The starting design was a nanobody of 125 residues, modelled against an FeS cluster biogenesis domain-containing protein from Paenibacillus. It sat across a helical stretch and the neighboring loops, making most of its contacts through CDR2 and CDR3. All structures and binding outcomes here were computed, and none had experimental support.

Target sequence: MQITLDQAAKEMISRQLGDQEGQLRLVYDTEGCGCYGITVLHIVNKPQPHDEKLLNDDFPFWVDPQHAVFYEDQLTLKGEPVTRSFKLSGQSQSYNLNMRLEDQR

Starting nanobody: EVQLVESGGGLVQPGGSLRLSCAASGFPFRDYTIAWFRQAPGKEREGVSGIIIRVDVTYYADSVKGRFTISSDNAKNTVYLQMNSLRPEDTAVYYCARSTRPYTYSLKPEKYAYWGKGTLVTVSS

Backbone model:
Amino acid sequence: MQITLDQAAKEMISRQLGDQEGQLRLVYDTEGCGCYGITVLHIVNKPQPHDEKLLNDDFPFWVDPQHAVFYEDQLTLKGEPVTRSFKLSGQSQSYNLNMRLEDQR
Amino acid sequence: EVQLVESGGGLVQPGGSLRLSCAASGFPFRDYTIAWFRQAPGKEREGVSGIIIRVDVTYYADSVKGRFTISSDNAKNTVYLQMNSLRPEDTAVYYCARSTRPYTYSLKPEKYAYWGKGTLVTVSS
């Protein structure tokens, strides 16, 4: 499974990382109403023990393999600087058009 | 051995342009941030511009935004600072530096571990 970032996403993530270490984690969050989950992007100090790497040359990216089955093999992450959000999509569908980056370090 | 070698400094009139080069060696070029700092006589060293090489993310001090452009040539392991619309207050010794950590988005000197010897830029009539 691979994730490709546009330049806006690279800049937004770099700004949030700042001068501290961090890794990215794609999270499928089912808390809230309990009727469906949403995808969010976290900055973490280290991945969870069972996380798998996403193929990416820009940043260390991780995903829970139990949730990885919900995604296509080729993902695109686009930054939206005005709204400070991201769009996560694959070749055939979108997974979140207004995804937040949450710093959990 | 980590080495950073600046070049391209000189004397230029106000409103002129210079391009500085920072030739880097002794480390994986793509894994770090390279930044330019400057120090004028009697002042503390201040950040000018930085580039996070792997992702090609650039940033600037407010005082140089719109006038200076940082770039890299990964094939040559070299970072450039194009300085346009130069002012007398840009007069300083310019240093390039390599960040301590990958992905540094900071112009604080204490976040940089390796420094060049500097190149003098003088902007004067």
């Amino acid at each position: 499974m691979q994730i490709t970032l546009d330049q806006a996403a690279k800049e937004m993530i770099s700004r949030q990382l700042g001068d501290q270490e961090g890794q990215l984690r794609l999270v499928y969050d089912t808390e809230g109403c309990g009727c469906y989950g949403i995808t969010v992007l976290h900055i973490v100090n280290k991945p969870q023990p069972h996380d798998e790497k996403l193929l990416n040359d820009d940043f260390p990216f991780w995903v829970d393999p139990q949730h990885a089955v919900f995604y296509e093999d080729q993902l695109t992450l686009k930054g939206e600087p005005v709204t400070r959000s991201f769009k996560l999509s694959g070749q055939s569908q979108s997974y979140n058009l207004n995804m937040r980056l949450e710093d959990q370090r | 051995e980590v080495q950073l070698v600046e070049s391209g400094g000189g004397l230029v009139q106000p409103g002129g342009s210079l391009r500085l080069s920072c030739a880097a060696s002794g480390f994986p070029f793509r894994d770090y941030t390279i930044a330019w700092f400057r120090q004028a006589p009697g002042k503390e060293r201040e950040g000018v511009s930085g580039i996070i090489i792997r992702v090609d993310v650039t940033y600037y001090a407010d005082s140089v935004k719109g006038r200076f452009t940082i770039s890299s040539d990964n094939a040559k392991n070299t970072v450039y600072l194009q300085m346009n619309s130069l002012r007398p207050e840009d007069t300083a010794v310019y240093y390039c530096a390599r960040s301590t950590r990958p992905y540094t988005y900071s112009l604080k000197p204490e976040k940089y571990a390796y420094w060049g010897k500097g190149t003098l830029v003088t902007v004067s009539s």

Numbering ran sequentially along each chain, without an antibody scheme. The nanobody's CDR2 lay against the target's helical Gln7, Lys10, Glu11 and Ser14 and the loop spanning Asp57 to Phe59, while Arg30 of CDR1 formed a salt bridge with the target's Asp57. CDR3 reached the same loop and covered the target from Ser14 to Glu21. Each mutant carried one replacement in the nanobody and was compared with the best design so far.

In CDR3, p.Thr104Asn replaced a threonine that rested on the target's Asp19. The predicted effect on binding was favorable, and the replacement was kept. Asn104 only grazed Gly18 and Asp19, but the target's aspartate gained a hydrogen bond from the nanobody's Ser106 and lost its salt bridge to Lys111. The benefit may have come from a small resettling of the loop.

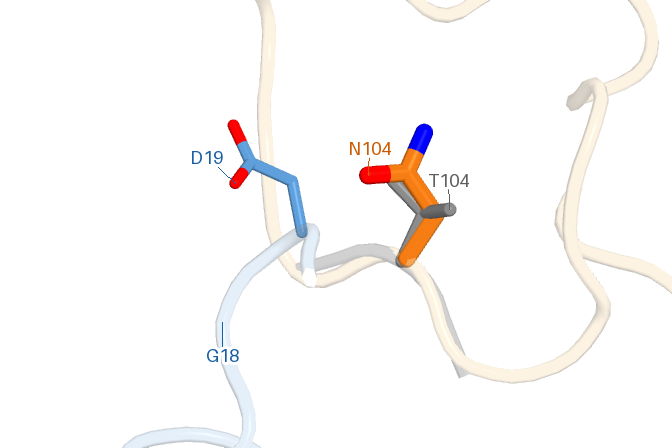
The site of p.Thr104Asn beside Gly18 and Asp19, with the old side chain in gray, the new one in orange and target residues in blue. Each close-up shows one of several predicted models, with close polar atoms joined by dashes; the text counts only contacts that most of the models share.

The mutant p.Arg54Pro altered a CDR2 arginine that lay against the target's Asp58 and held Asp57 by a salt bridge and a hydrogen bond to its backbone. It was classified as strongly reducing predicted affinity. No reliable pose emerged. Proline could supply neither charge nor a hydrogen-bond donor, and it may also have distorted the loop.

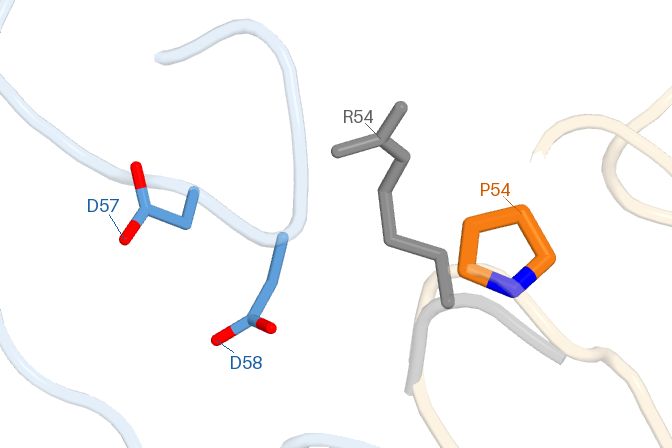
The site of p.Arg54Pro with the target's Asp57 and Asp58.

Consider p.Tyr105Gln. This CDR3 tyrosine covered the target's Ser14, Arg15 and Gly18, hydrogen-bonded to Arg15, and formed a backbone-to-backbone hydrogen bond with Gly18. The replacement was predicted to hurt binding greatly. Glutamine touched Gly18 and bonded to the backbone of Arg15, but the Gly18 bond disappeared, as did the nanobody's Ser106 bond to Asp19. A flexible amide was probably a poor substitute for a broad ring on the helix.

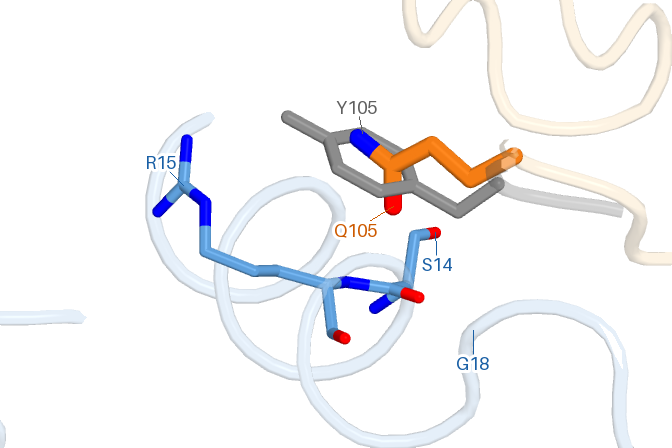
The site of p.Tyr105Gln with the target's Ser14, Arg15 and Gly18.

For p.Ala113Asp, at a CDR3 position with no lasting target contact, the computed call was better, and the replacement joined Asn104. The aspartate also stayed clear of the target, although the nanobody's Arg101 gained a hydrogen bond to the backbone of Asp19. Any effect was presumably indirect, perhaps through the shape of CDR3.

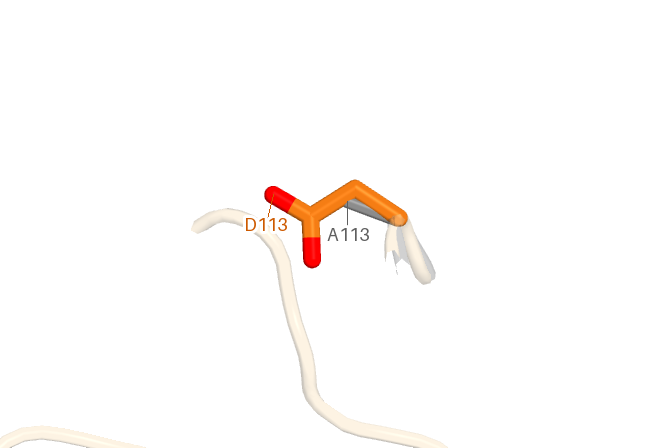
The site of p.Ala113Asp, with no target residue near enough to be drawn.

With p.Tyr105Arg, a long cation replaced the ring lying on the target's Ser14, Arg15 and Gly18. The prediction was highly unfavorable. The mutant could not be placed with confidence. Loss of the ring was a likely cause, possibly compounded by repulsion from the target's Arg15.

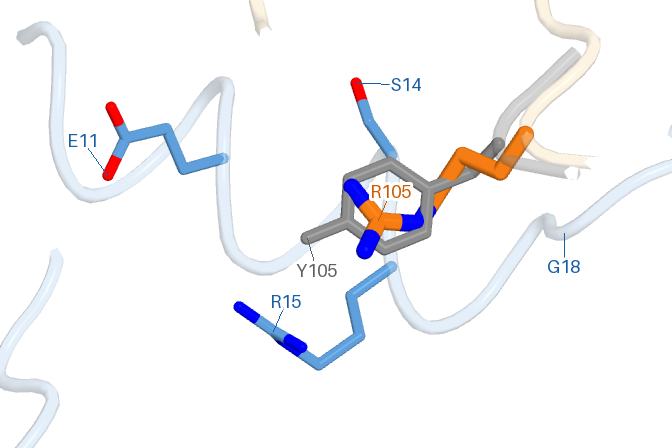
The site of p.Tyr105Arg with the target's Glu11, Ser14, Arg15 and Gly18.

The mutant p.Lys111Arg exchanged one base for another where CDR3 leaned on the target's Asp19. It was classified as roughly neutral for predicted affinity and was not retained. Arginine kept the contact and added a salt bridge, which may have been worth little because exposed charges are already well satisfied by water.

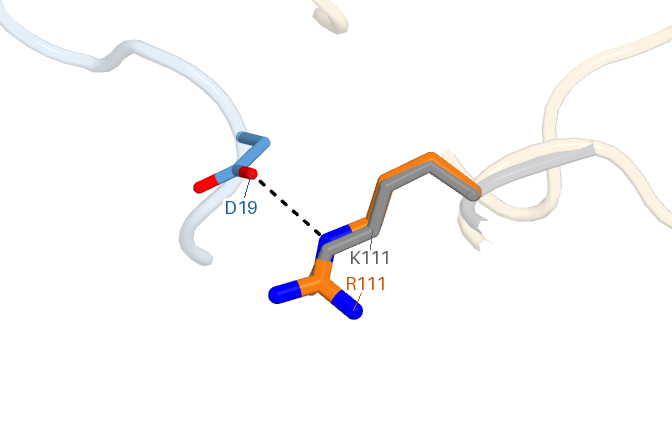
The site of p.Lys111Arg with the target's Asp19.

Take p.Tyr105Pro, at the tyrosine that lay on the target's helix and paired with the backbone of Gly18. It was expected to harm binding severely. Proline, which lacks a backbone NH, touched only Gly18. The nanobody's Lys111 regained its salt bridge, but its Val55, Tyr103 and Ser106 lost contacts with the target's Gln7, Pro60 and Asp19, respectively. Such scattered losses suggested that the tyrosine helped seat the whole binder.

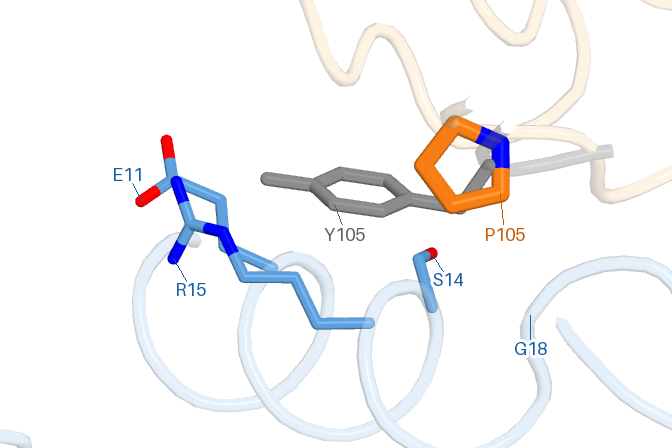
The site of p.Tyr105Pro with the target's Glu11, Ser14, Arg15 and Gly18.

For p.Tyr105Asp, which put a short acid in place of the ring on the target's Arg15, the modelled verdict was much worse. Aspartate scarcely reached Ser14, Arg15 or Gly18, and the changes elsewhere matched those seen with proline. An opposite charge near Arg15 apparently could not make up for the lost surface.

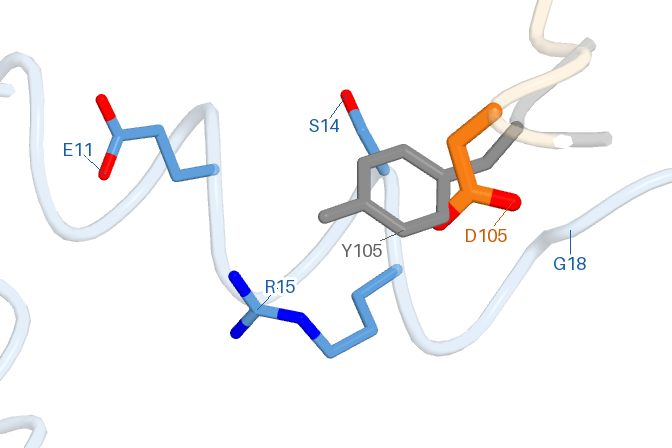
The site of p.Tyr105Asp with the target's Glu11, Ser14, Arg15 and Gly18.

With p.Asn104Asp, a charge was added to the residue that brushed the target's Gly18 and Asp19. The predicted effect was unfavorable. The new acid lay against Asp19, while the nanobody's Arg101 lost its salt bridge to Glu21 and its Tyr103 left Pro60. Repulsion between the aspartates plausibly displaced the loop.

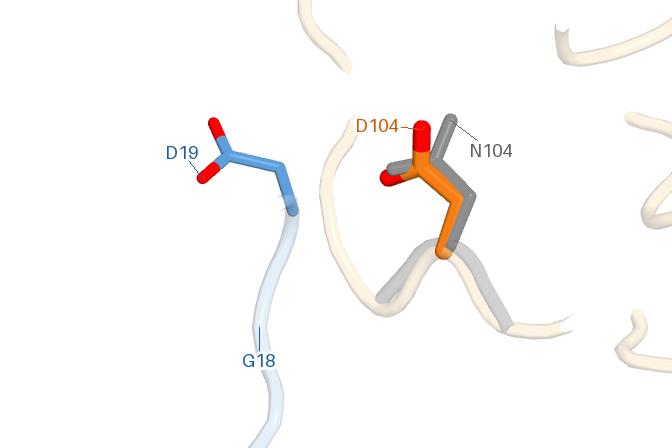
The site of p.Asn104Asp with the target's Gly18 and Asp19.

The mutant p.Ser106Arg enlarged a CDR3 serine that touched and hydrogen-bonded to the target's Asp19. Its predicted affinity was about unchanged, and serine stayed. Arginine lay on Gly18 and Asp19 without that bond, and the nanobody's Asn104 settled against Asp19. A positive charge near this acidic loop may have offset the cost of the change.

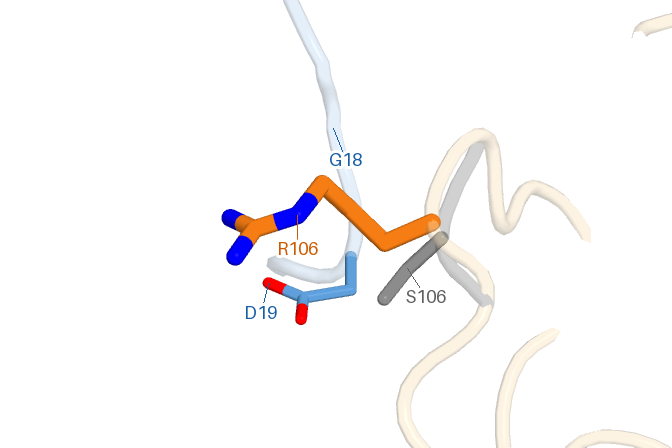
The site of p.Ser106Arg with the target's Gly18 and Asp19.

Consider p.Tyr105Asn, a small amide in place of the ring spanning the target's Ser14, Arg15 and Gly18. It was predicted to weaken binding sharply. Asparagine touched Gly18 and bonded to the backbone of Ser14, and the nanobody's Lys111 recovered its salt bridge. However, the Gly18 backbone bond was gone, along with the nanobody's links from Val55 to Gln7, Arg101 to Asp19 and Tyr103 to Pro60. Again, a new polar contact seemed unable to replace coverage of the helix.

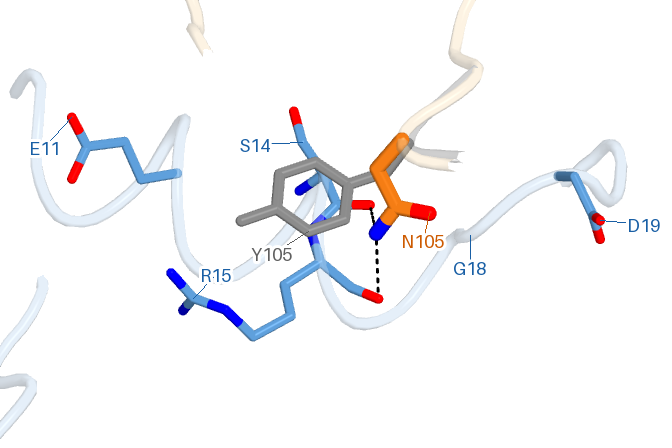
The site of p.Tyr105Asn with the target's Glu11, Ser14, Arg15, Gly18 and Asp19.

For p.Tyr105Thr, which set a branched side chain where the ring had met the target's helix and Gly18, the computed call was worse. Threonine preserved the packing on Ser14 and Arg15 and the backbone bond with Gly18, which probably made this loss milder than the earlier ones at this position. The backbone of the nanobody's Thr58 gained a bond to Arg15, but position 105 lost its own, and Tyr103 parted from the target's Pro60.

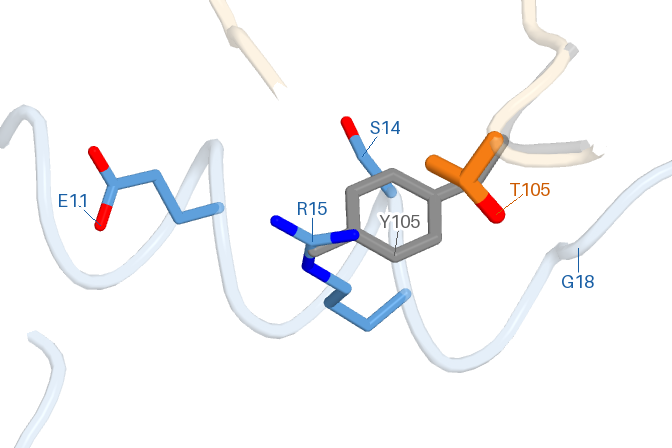
The site of p.Tyr105Thr with the target's Glu11, Ser14, Arg15 and Gly18.

With p.Ser106Gln, a longer neutral side chain replaced the serine bonded to the target's Asp19. The prediction was unfavorable. As with arginine, the bond vanished, the new residue lay on Gly18 and Asp19, and Asn104 moved against Asp19. Here the nanobody's Tyr103 also lost Pro60. Glutamine may have brought similar bulk without a compensating charge.

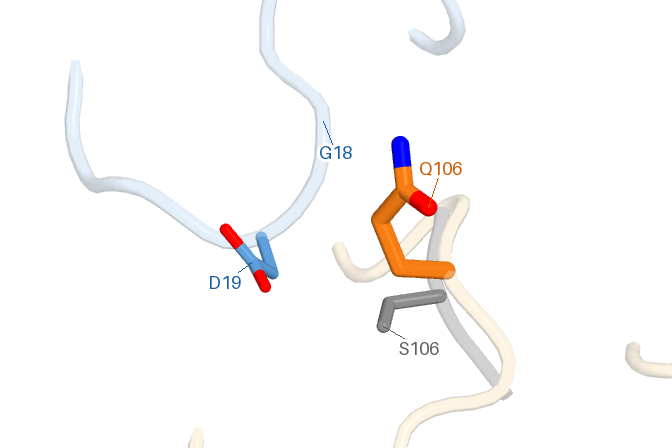
The site of p.Ser106Gln with the target's Gly18 and Asp19.

The mutant p.Val57His changed a CDR2 valine nestled among the target's Lys10, Glu11 and Ser14. It was classed as greatly lowering predicted affinity. No dependable binding geometry was found, so contacts offered no explanation, but the larger, polar ring may have fitted poorly against the helix.

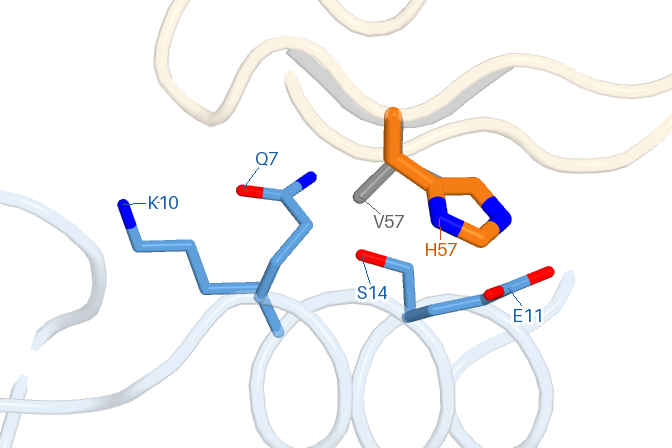
The p.Val57His mutant laid onto the earlier design's pose, with the target's Gln7, Lys10, Glu11 and Ser14.

Take p.Tyr103His. This CDR3 tyrosine now lay against the target's Leu17, Phe59 and Pro60 and hydrogen-bonded to the backbone of Asp58. The replacement was expected to hurt binding. Histidine retained only Phe59, and the nanobody's Arg101 lost its bond to Asp19. The smaller ring was probably too short and polar to span this hydrophobic patch.

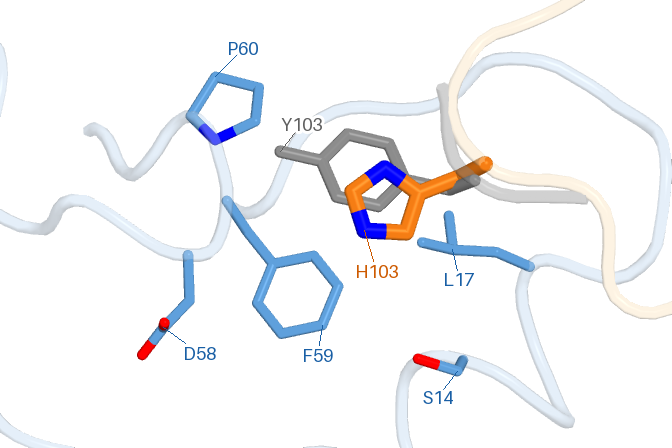
The site of p.Tyr103His with the target's Ser14, Leu17, Asp58, Phe59 and Pro60.

For p.Val55Thr, at a CDR2 valine that sat against the target's Lys10, Asp58 and Phe59 and bonded through its backbone to Gln7, the modelled verdict was far worse. Threonine kept the packing but lost the Gln7 bond, despite added contacts from the nanobody's Arg54 to Asp57 and Lys111 to Asp19. Since the two side chains are similar in shape, the likely penalty was a hydroxyl in a site suited to a methyl group.

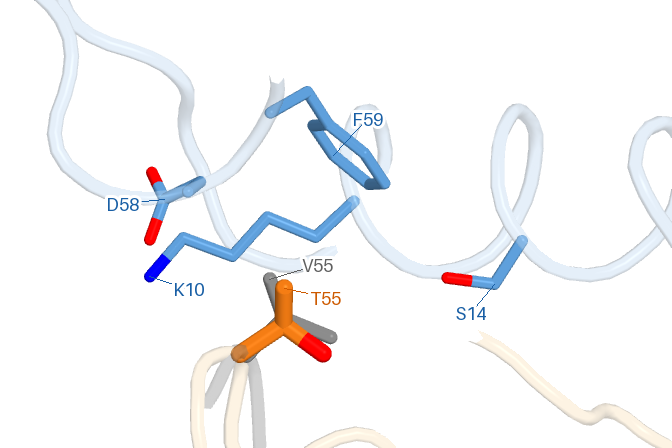
The site of p.Val55Thr with the target's Lys10, Ser14, Asp58 and Phe59.

With p.Arg101Leu, CDR3 gave up an arginine that lay on the target's Gln20 and Glu21, formed a salt bridge with Glu21 and bonded to the backbone of Asp19. The predicted effect was favorable, and the replacement was kept. Leucine rested along Asp19, Gln20 and Glu21 with neither polar link. A compact side chain may have covered this loop at less cost in lost flexibility and hydration.

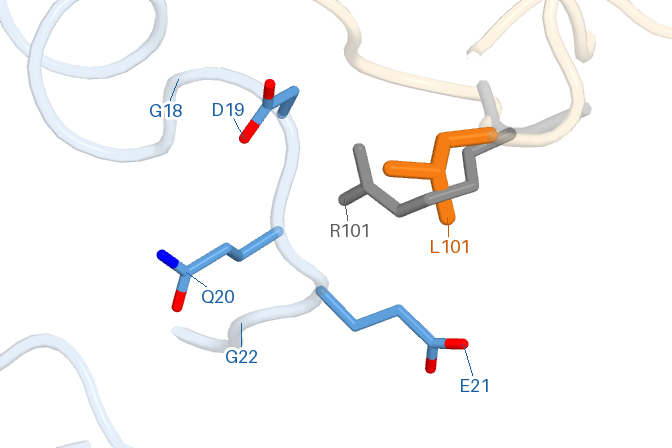
The site of p.Arg101Leu with the target's Gly18, Asp19, Gln20, Glu21 and Gly22.

The mutant p.Tyr103Trp enlarged the ring that met the target's Leu17, Phe59 and Pro60 and bonded to the backbone of Asp58. It was classified as reducing predicted affinity. Tryptophan preserved all these contacts, so they did not explain the decline, though its bulk may have strained the fit.

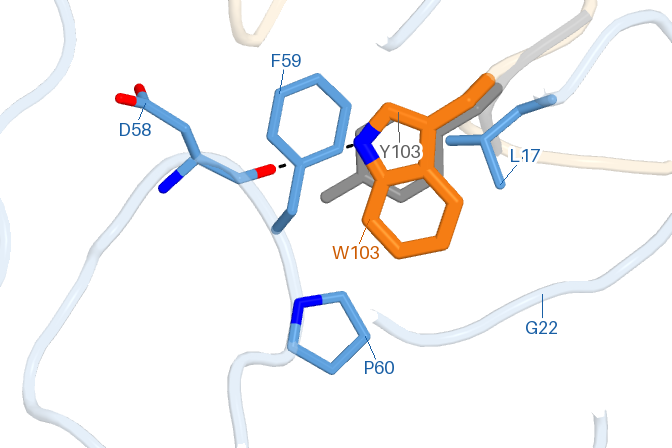
The site of p.Tyr103Trp with the target's Leu17, Gly22, Asp58, Phe59 and Pro60.

Consider p.Arg54Leu, at the arginine that engaged the target's Asp57 and Asp58. It was predicted to weaken binding. Leucine hardly reached either aspartate. The nanobody's Ser106 formed a bond to Asp19, but its Arg30 lost the salt bridge to Asp57 and its Tyr103 lost Pro60. Together with the proline mutant, this suggested that the acidic loop needed a long, charged partner.

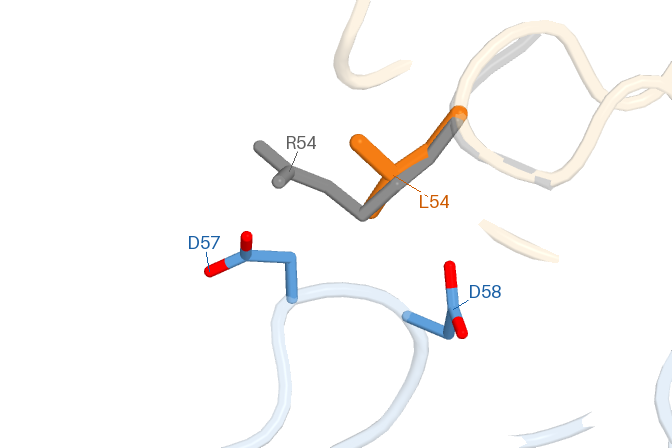
The site of p.Arg54Leu with the target's Asp57 and Asp58.

The best design overall combined p.Thr104Asn, p.Ala113Asp and p.Arg101Leu. It had a confidently modelled interface, which included a salt bridge from its Lys108 to the target's Asp19, and was predicted to bind far better than the starting nanobody.

Final nanobody: EVQLVESGGGLVQPGGSLRLSCAASGFPFRDYTIAWFRQAPGKEREGVSGIIIRVDVTYYADSVKGRFTISSDNAKNTVYLQMNSLRPEDTAVYYCARSTLPYNYSLKPEKYDYWGKGTLVTVSS

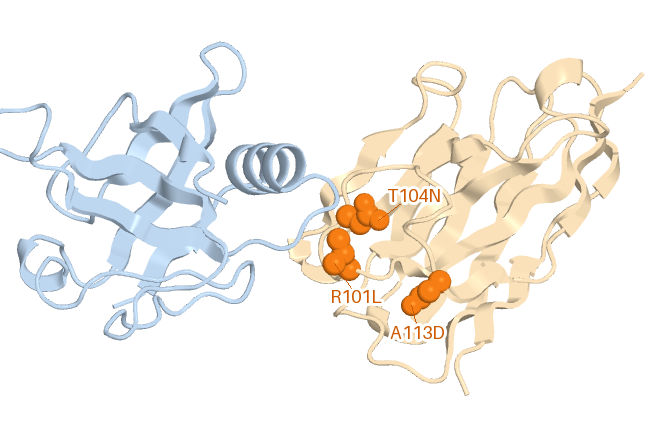
The whole final complex, with the target in pale blue, the nanobody in pale orange and side chains that differ from the start as orange spheres.

Against this target, the predictions favored tyrosines at binder positions 103 and 105, the first spanning the target's Leu17, Phe59 and Pro60, the second covering Ser14 and Arg15 and pairing with the backbone of Gly18. They also favored small hydrophobic valines at binder positions 55 and 57 against the helix, and Arg54, accompanied by Arg30, facing the target's Asp57. Every replacement tried at 54, 55, 57, 103 and 105 lowered predicted binding, even those similar in shape or aromatic character.

The room for improvement lay around the target's Asp19 to Glu21 loop and away from the interface, where the models preferred the binder's Leu101, neutral Asn104 and Asp113. They argued against an acid at binder position 104 or glutamine at 106, and gave no clear reward for arginine at 106 or 111. Above all, the predictions discouraged trading well-fitted nonpolar surface for an extra charge or hydrogen bond.